The starting design was an antibody Fv directed against a peptidylprolyl isomerase.

Target sequence: MGVIREVLSAGDGQNFPKPGDQITMHYTGTLESGAKFDSSRDRNEPFVCNIGVGQLIKGWDEGVPQMSLGERAKLTISSDYGYGARGVPGLIPGGATLIFDVQLLKIN

Starting design: VH: QVQLVQSGAEVKKPGSSVKVSCKASGYTNLVQVSHWVRQAPGQGLEWIGVIEPAYGRPAYNQKFKGRATITADKSTSTAYMELSSLRSEDTAVYYCARLFVDILRIGEGFLVWGQGTLVTVSS VL: QIQLTQSPSSLSASVGDRVTITCSASSSINLDYWYQQKPGKAPKAWIYKTSNLASGVPSRFSGSGSGTDYTLTISSLQPEDFATYYCQQLNYYPFTFGGGTKVEIK

In silico complex, binder last:
Amino acid sequence: MGVIREVLSAGDGQNFPKPGDQITMHYTGTLESGAKFDSSRDRNEPFVCNIGVGQLIKGWDEGVPQMSLGERAKLTISSDYGYGARGVPGLIPGGATLIFDVQLLKIN
Amino acid sequence: QVQLVQSGAEVKKPGSSVKVSCKASGYTNLVQVSHWVRQAPGQGLEWIGVIEPAYGRPAYNQKFKGRATITADKSTSTAYMELSSLRSEDTAVYYCARLFVDILRIGEGFLVWGQGTLVTVSS
Amino acid sequence: QIQLTQSPSSLSASVGDRVTITCSASSSINLDYWYQQKPGKAPKAWIYKTSNLASGVPSRFSGSGSGTDYTLTISSLQPEDFATYYCQQLNYYPFTFGGGTKVEIK
Repeated sequence: MGVIREVLSAGDGQNFPKPGDQITMHYTGTLESGAKFDSSRDRNEPFVCNIGVGQLIKGWDEGVPQMSLGERAKLTISSDYGYGARGVPGLIPGGATLIFDVQLLKIN
Repeated sequence: QVQLVQSGAEVKKPGSSVKVSCKASGYTNLVQVSHWVRQAPGQGLEWIGVIEPAYGRPAYNQKFKGRATITADKSTSTAYMELSSLRSEDTAVYYCARLFVDILRIGEGFLVWGQGTLVTVSS
Repeated sequence: QIQLTQSPSSLSASVGDRVTITCSASSSINLDYWYQQKPGKAPKAWIYKTSNLASGVPSRFSGSGSGTDYTLTISSLQPEDFATYYCQQLNYYPFTFGGGTKVEIK
């Protein structure tokens, strides 16, 4: 039923991504069981993308613009905002709720 | 353009084991989910198992329980399937099929098949 | 496990014919792939997620279905379409295939 954001560490409370902004993030993605399915931190390589323009799974496009610069948060993403009934076979089951520990490192 | 290249054909005796390799050439910064499939002569396709080497645990078709071992080496983008206690009915072409996925970005992954590895089990 | 039953197991058809191949599942799924396989070659992903054509697949091919009943249709058969077609589900382990449908020239 969407994306729920829980703040883990506050950001600046002032600078928020706008649609089309380039953002730099770190993330760790897990299933509800705690099983990891991806992490930019494990690669030691921040993730760079344009937010709010339909390039990312829906839970990110809606959840990340709520974060201020420097914020670390937990995003809980329902399957319809993630990979739906099909999942990613062999890695993410169909219908899975996704949990992302994310940190917004840079805006533009 | 990604290609999967498998190890060469093998002739094995009953009771021995075989290890088939599957290496990706080309673009490798996506999540890679490696499947193994076999096809006995004149028969259909049969799924053996799957691994995602960074985070996933291997999963197996129960038919191959205890005989199949699927592993991977991320640094070389190579997956392996080992089948032990070989029998004549294990004679088949063994395929790797690999799904390449960008986890966060909208878009389809793409599925690539290796050329196949003939394993012949005969006394 | 999910059994996929393909029908017919083989067919003969002429160039220009409309061809329909079915894949019936033992319980409800979302069919993930149709493959085309030519003799001596590896399978190729042909249709994914029930109805989406893989890159380079001619528009005369289509896929449809839901629940337990899925079809692959060739609207006007061409000489290069003679092959064996397989369906596969990736909903439940083991990720089973249909038995295949061989399409031959009449």

All structures and binding outcomes here were predicted by computation, and none was measured. Binder residues are marked HC (heavy chain) or LC (light chain), unmarked residues belong to the target, and numbering is sequential along each chain.

CDR-H3 sat in a largely aromatic pocket. HC I103 lay against F37, D38 and Y83, and HC L104 among Y27, F47, W60 and F100, while the loop's backbone hydrogen-bonded to Q55, I57 and Y83. In CDR-H2, HC Y55 rested along K36, F37 and D38. The light chain met the target loop carrying R86 and P89.

## Design 1

HC V31T changed a CDR-H1 valine that grazed L91. HC I106R replaced a CDR-H3 isoleucine that lay against Q55 and L56 and shared a backbone hydrogen bond with Q55. The pair was predicted to be beneficial and became the running best. HC T31 still only grazed L91, and HC R106 lost the hydrogen bond and made only light contacts, so the interface did not explain the gain.

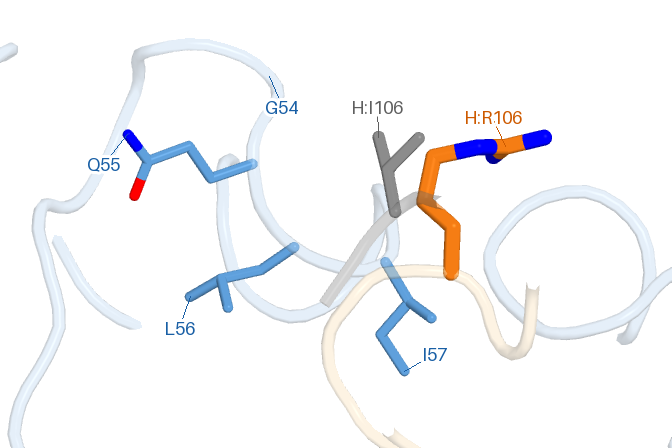
HC I106R beside G54, Q55, L56 and I57, with the old side chain gray, the new one orange and target residues blue. The close-ups each come from a single predicted structure, whose polar contacts are dashed; the text goes by what most predictions agree on, which may be fewer bonds.

## Design 2

HC R106I reverted the arginine, which skimmed G54 through I57 and Y83, and LC Y92S replaced a CDR-L3 tyrosine with no lasting target contact. The combination was predicted to be neutral, and design 1 remained the running best. HC I106 regained its backbone bond to Q55 and lay against Q55, L56 and I57, without evident net benefit.

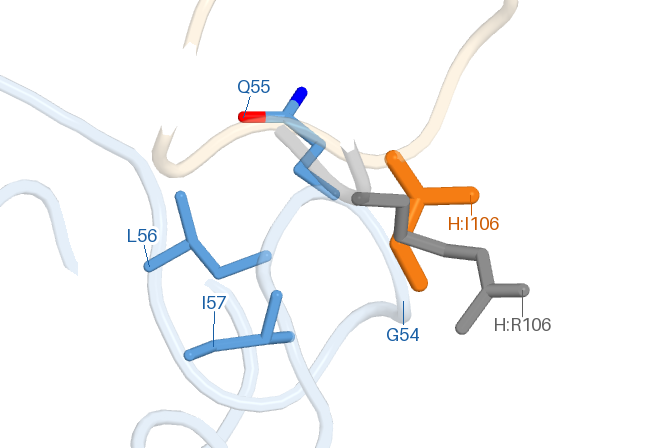
HC R106I with G54, Q55, L56 and I57.

## Design 3

HC R106I was combined with HC V33I, HC P53I and LC N30D. HC V33 had brushed P89 and G90, HC P53 had no stable contact, and LC N30 in CDR-L1 touched R86 and hydrogen-bonded to it through its backbone. Predicted affinity was much higher, and all four substitutions were carried into the new running best.

HC I33 reached L91, HC I106 recovered its Q55 bond, and LC D30 formed a salt bridge with R86. HC N29 and HC R57 gained hydrogen bonds to E45 and the K36 backbone, respectively, while LC L31, LC K49 and LC T50 lost contacts with R86. Better nonpolar packing and charge pairing plausibly contributed, but no substitution could be credited alone.

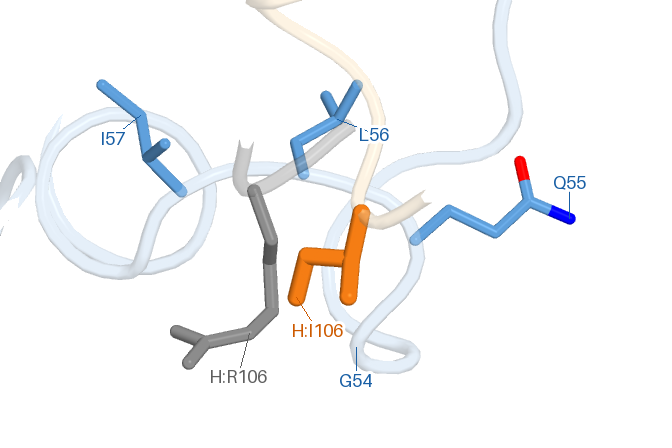
HC R106I in design 3, beside G54, Q55, L56 and I57.

## Design 4

HC N29S replaced the asparagine bonded to E45. In CDR-L3, LC L90E, LC N91D and LC Y93K changed residues that touched P89, R86 and, faintly, G90, respectively. Predicted affinity was about the same, so the running best stood. LC D91 formed a salt bridge with R86 as LC D30 lost its own, suggesting that the arginine had merely traded partners. HC S29 lost the E45 bond, and LC E90 kept a backbone bond to R86 but left P89.

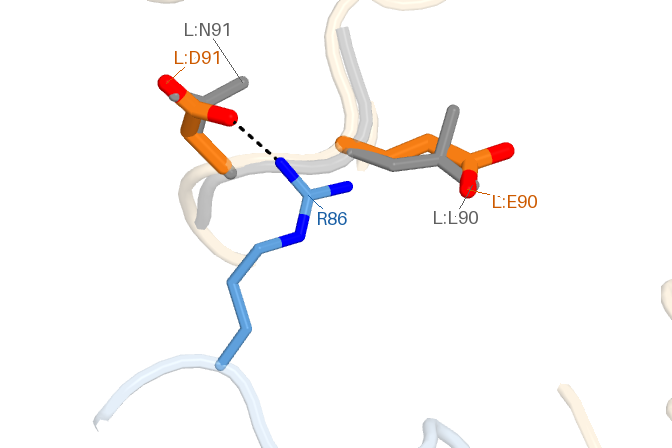
LC L90E and LC N91D near R86, with the old binder overlaid on the new pose.

## Design 5

The substitutions were HC T31V, LC N91D, LC Y93L and LC F95Y. HC T31 and LC Y93 had grazed L91 and G90, respectively, while LC N91 leaned on R86 and LC F95 on P89. The calculation disfavored this set. Yet HC V31 met D38, LC D91 paired with R86, and LC Y95 hydrogen-bonded to the G90 backbone. Lost contact between HC I103 and V88, or a nonpolar valine beside charged D38, may have outweighed these additions.

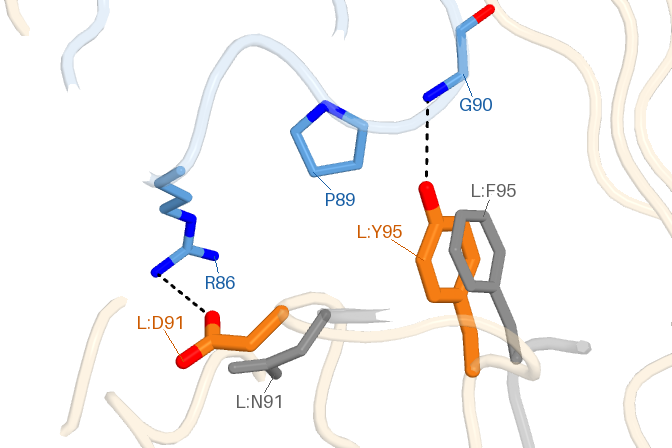
LC F95Y and LC N91D with R86, P89 and G90.

## Design 6

LC D32N, LC L90I, LC Y93F and LC F95K were made together. LC D32 had held a salt bridge to R86, LC L90 and LC F95 had rested on P89, and LC Y93 had skimmed G90. The design was predicted to impair binding. LC N32 and LC K95 made no lasting contact, and LC I90 only brushed R86, although LC F93 reached P89. Losing the salt bridge and the original packing around the proline was a likely cause.

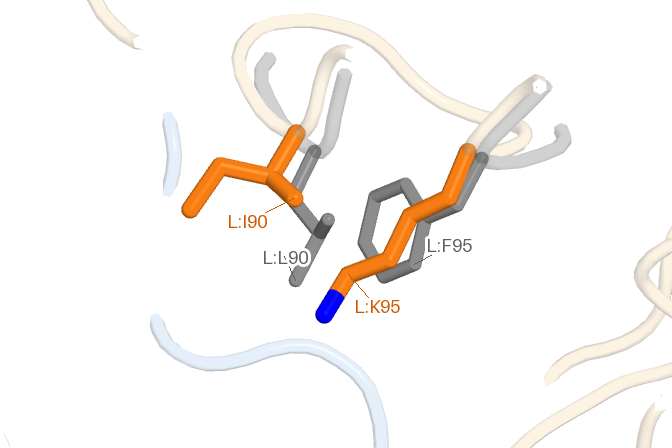
LC L90I and LC F95K, with the old binder overlaid on the new pose and no target residue near enough to draw.

## Design 7

LC L90D and LC F95Y changed both light-chain side chains resting on P89. The result was predicted to be neutral and was not kept. LC D90 only grazed R86, but LC Y95 stayed on P89, and HC I33 and HC V50 now met the proline too, perhaps compensating for the missing leucine.

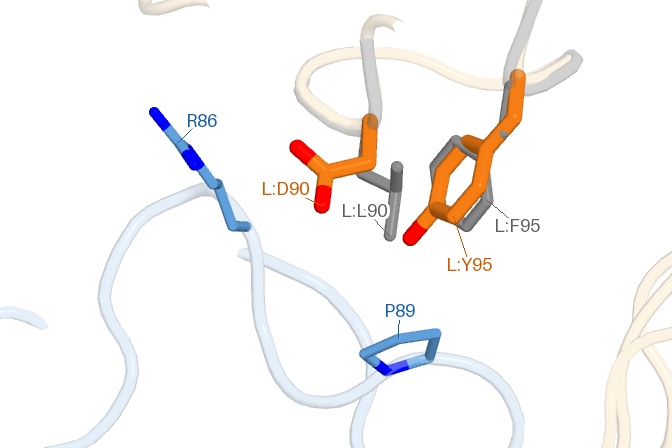
LC L90D and LC F95Y near R86 and P89, with the old binder overlaid on the new pose.

## Design 8

HC L104D replaced the leucine enclosed by Y27, F47, I57, W60 and F100. It came with HC N29D, LC D32N and LC F95Y, at positions contacting E45, R86 and P89, respectively. Predicted affinity was much lower. HC D104 bonded to Y27 and paired with R43, but sat near the like charge of D38 and lost I57, W60 and F100. A carboxylate probably suited this hydrophobic pocket poorly, though HC D29 and LC N32 also lost their partners.

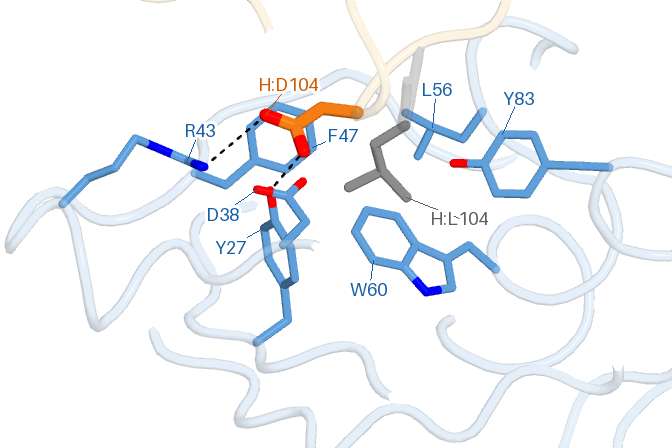
HC L104D among Y27, D38, R43, F47, L56, W60 and Y83.

## Design 9

HC E52V changed a CDR-H2 residue lying against L91, and HC I106L changed the isoleucine on Q55 and L56. The pair was predicted to be deleterious. HC V52 still touched L91, while HC L106 lay against L56 and I57 without the Q55 backbone bond. Arginine had also lacked that bond at no apparent cost, so leucine's shape or the removal of the glutamate may have mattered more.

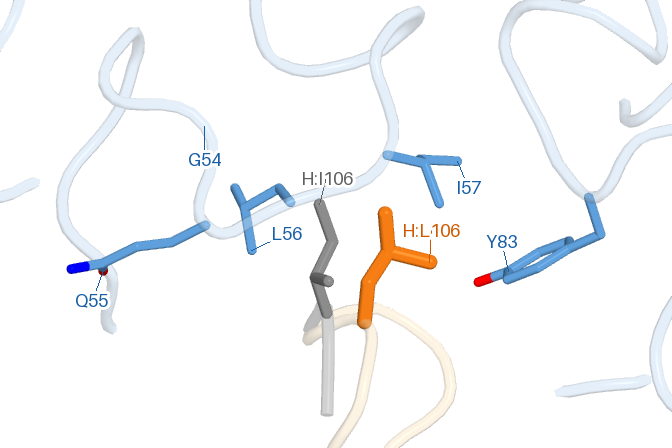
HC I106L with G54, Q55, L56, I57 and Y83.

## Design 10

LC Y92S, at a position without a stable target contact, was tested alone. Predicted affinity was essentially unchanged, and design 3 remained the running best. The serine was equally uninvolved. This implied that HC R106I had also been roughly neutral in design 2, pointing indirectly to HC T31 as the source of the gain in design 1.

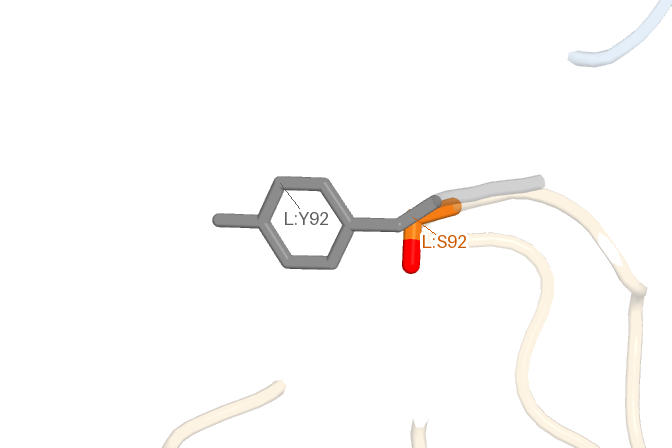
LC Y92S, with no target residue close enough to show.

## Design 11

HC E108S replaced a CDR-H3 glutamate that made no persistent contact with the target. It was predicted to improve binding and was carried forward as the running best. The serine made no such contact either, leaving the gain unexplained, although an effect on loop conformation or overall charge was conceivable.

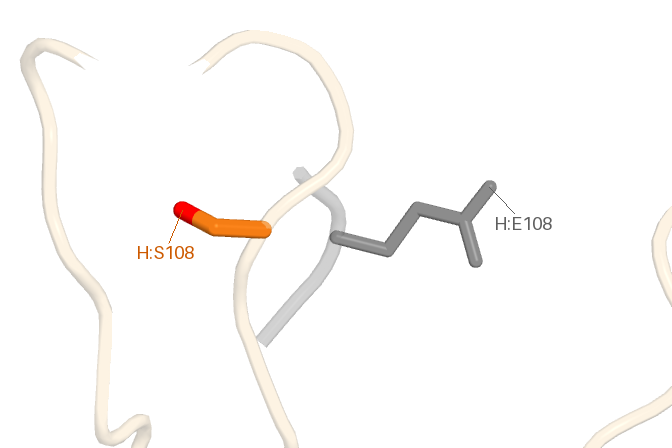
HC E108S, with no target residue within drawing range.

## Design 12

HC Y55K replaced the tyrosine that lay along K36, F37 and D38 and hydrogen-bonded to D42 and the S39 backbone. It was strongly disfavored by the calculation. Lysine kept contact with K36 and F37 but lost D38 and the hydrogen bonds, and HC I33 slipped off L91. As a lone substitution, it suggested that the ring and its hydroxyl were important here. A positive charge beside K36 may have added to the cost.

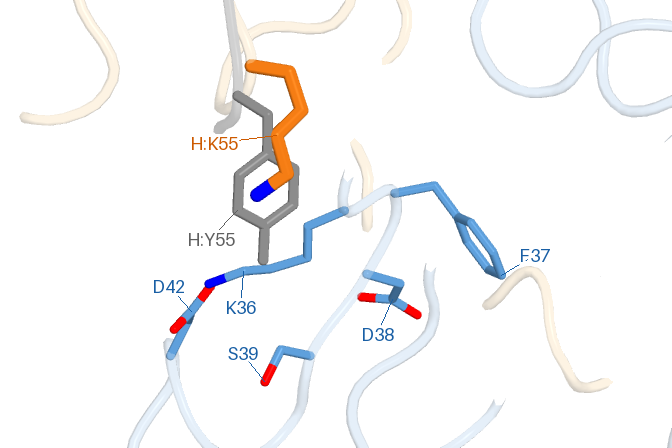
HC Y55K with K36, F37, D38, S39 and D42.

## Design 13

HC L104Y enlarged the leucine in the aromatic pocket, and LC F95W enlarged the ring on P89. Predicted affinity was lower. HC Y104 kept most pocket contacts and hydrogen-bonded to D38, and LC W95 stayed on P89. However, HC I103 lost D38, HC I33 lost L91 and HC R57 lost its K36 bond, so the extra bulk may have displaced other parts of the interface.

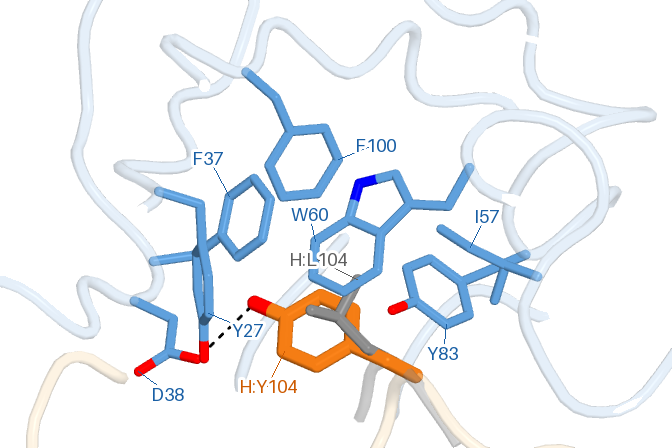
HC L104Y among Y27, F37, D38, I57, W60, Y83 and F100.

## Design 14

HC Y55N shortened the side chain bonded to S39 and D42, and LC L90E replaced the leucine on P89. Together they were predicted to be deleterious. HC N55 only skimmed K36, F37 and L91, whereas LC E90 preserved the leucine's contacts, making the missing tyrosine the likelier cause.

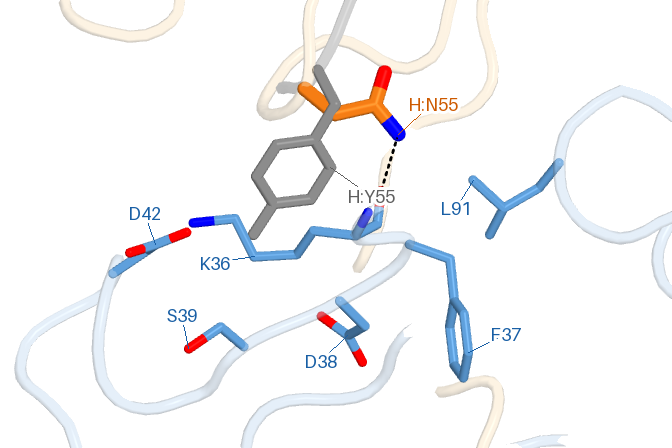
HC Y55N beside K36, F37, D38, S39, D42 and L91.

## Design 15

HC Y55V put a small nonpolar residue in place of the tyrosine spanning K36 to D38. This was predicted to impair binding. Valine retained only the F37 contact, suggesting that hydrophobicity could not stand in for the tyrosine's reach and hydrogen bonding.

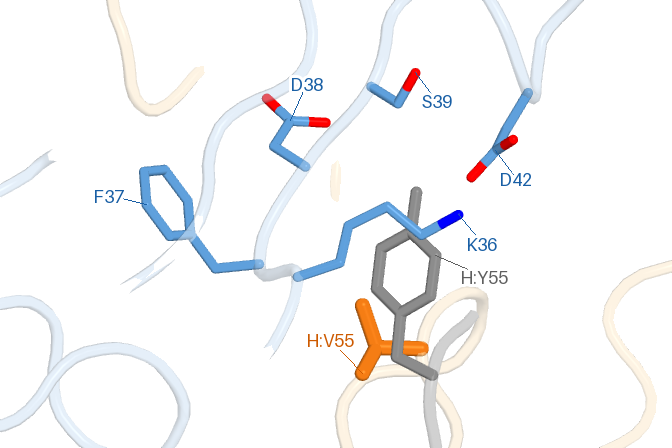
HC Y55V with K36, F37, D38, S39 and D42.

## Design 16

HC N29W, HC T31K and HC I33V altered CDR-H1, alongside LC D30W. In the running best, HC N29 had a backbone hydrogen bond to R43, HC T31 grazed D38 and L91, HC I33 rested on L91, and LC D30 paired with R86. Predicted affinity was far lower.

HC K31 reached F37 and D38, but HC W29 only brushed R43 and HC V33 met G90 instead of L91. LC W30 lay against A85 and R86, and the arginine lost its salt bridges, including that from LC D32. Lost charge pairing probably contributed, though the four substitutions were not separated.

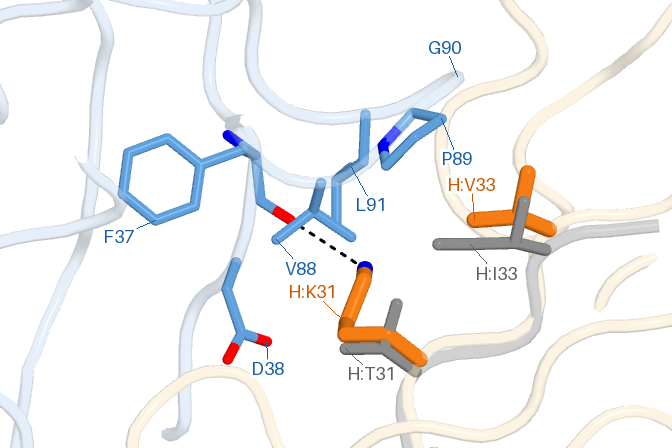
HC I33V and HC T31K with F37, D38, V88, P89, G90 and L91.

## Design 17

HC T31V and LC L90E were joined by HC V101N and HC G109A in CDR-H3. The threonine had lightly touched D38 and L91, the leucine had contacted R86 and P89, and the other two had no lasting contact. The calculation disfavored the design. HC V31 met D38, HC N101 grazed V88, and LC E90 kept the leucine's contacts. No clear cause emerged, although HC T31V had also been part of the disfavored design 5.

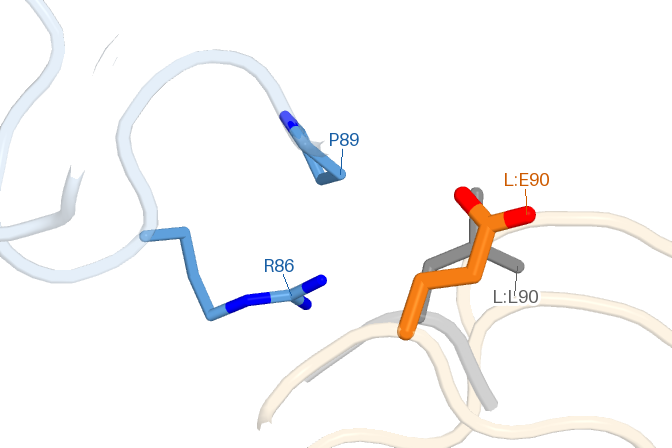
LC L90E beside R86 and P89.

## Design 18

HC N29D changed the residue whose backbone bonded to R43, and LC D32G removed a side chain salt-bridged to R86. The pair was predicted to be strongly deleterious. HC D29 sat near the like charge of E45, LC G32 made no stable contact, and LC L90 and LC N91 lost contacts with R86. Both repulsion and a looser hold on the arginine plausibly contributed.

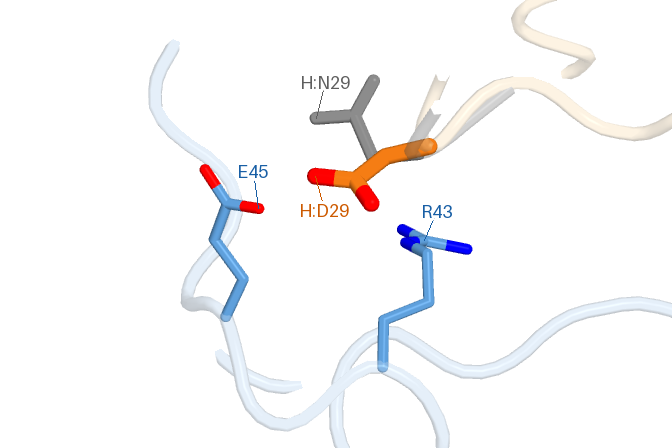
HC N29D with R43 and E45.

## Final design

Design 11 was the best overall, with a confidently modelled interface and much higher predicted affinity than the start. It carried HC V31T, HC V33I, HC P53I, HC E108S and LC N30D.

Final sequence: VH: QVQLVQSGAEVKKPGSSVKVSCKASGYTNLTQISHWVRQAPGQGLEWIGVIEIAYGRPAYNQKFKGRATITADKSTSTAYMELSSLRSEDTAVYYCARLFVDILRIGSGFLVWGQGTLVTVSS VL: QIQLTQSPSSLSASVGDRVTITCSASSSIDLDYWYQQKPGKAPKAWIYKTSNLASGVPSRFSGSGSGTDYTLTISSLQPEDFATYYCQQLNYYPFTFGGGTKVEIK

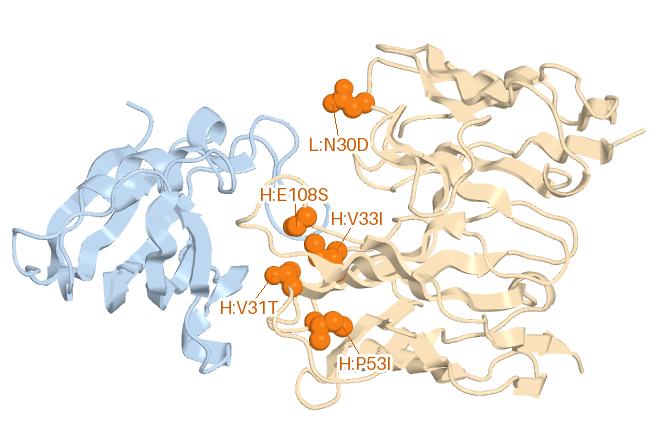
The final complex, with the target pale blue, the binder pale orange and side chains differing from the start as orange spheres.

## What the predictions favored

The predictions favored aliphatic CDR-H3 side chains in the aromatic pocket, led by HC I103 and HC L104, with HC I106 alongside and backbone hydrogen bonds securing the loop. The clearest preference was for HC Y55, whose ring and hydroxyl were not matched by lysine, asparagine or valine. R86 was best met by the acidic LC D30 and LC D32, P89 by an aromatic ring such as LC F95, and L91 by the nonpolar HC I33, though this evidence came from combined substitutions. Small polar residues, HC S108 and less directly HC T31, were favored for reasons the contacts did not show.

The changes to avoid, judged by the disfavored designs, were replacing HC Y55, placing charge or extra bulk at HC 104, stripping the CDR-L1 acids from around R86, and putting an acid at HC 29 beside E45. Added hydrogen bonds or salt bridges often brought no predicted gain when existing contacts were lost in exchange.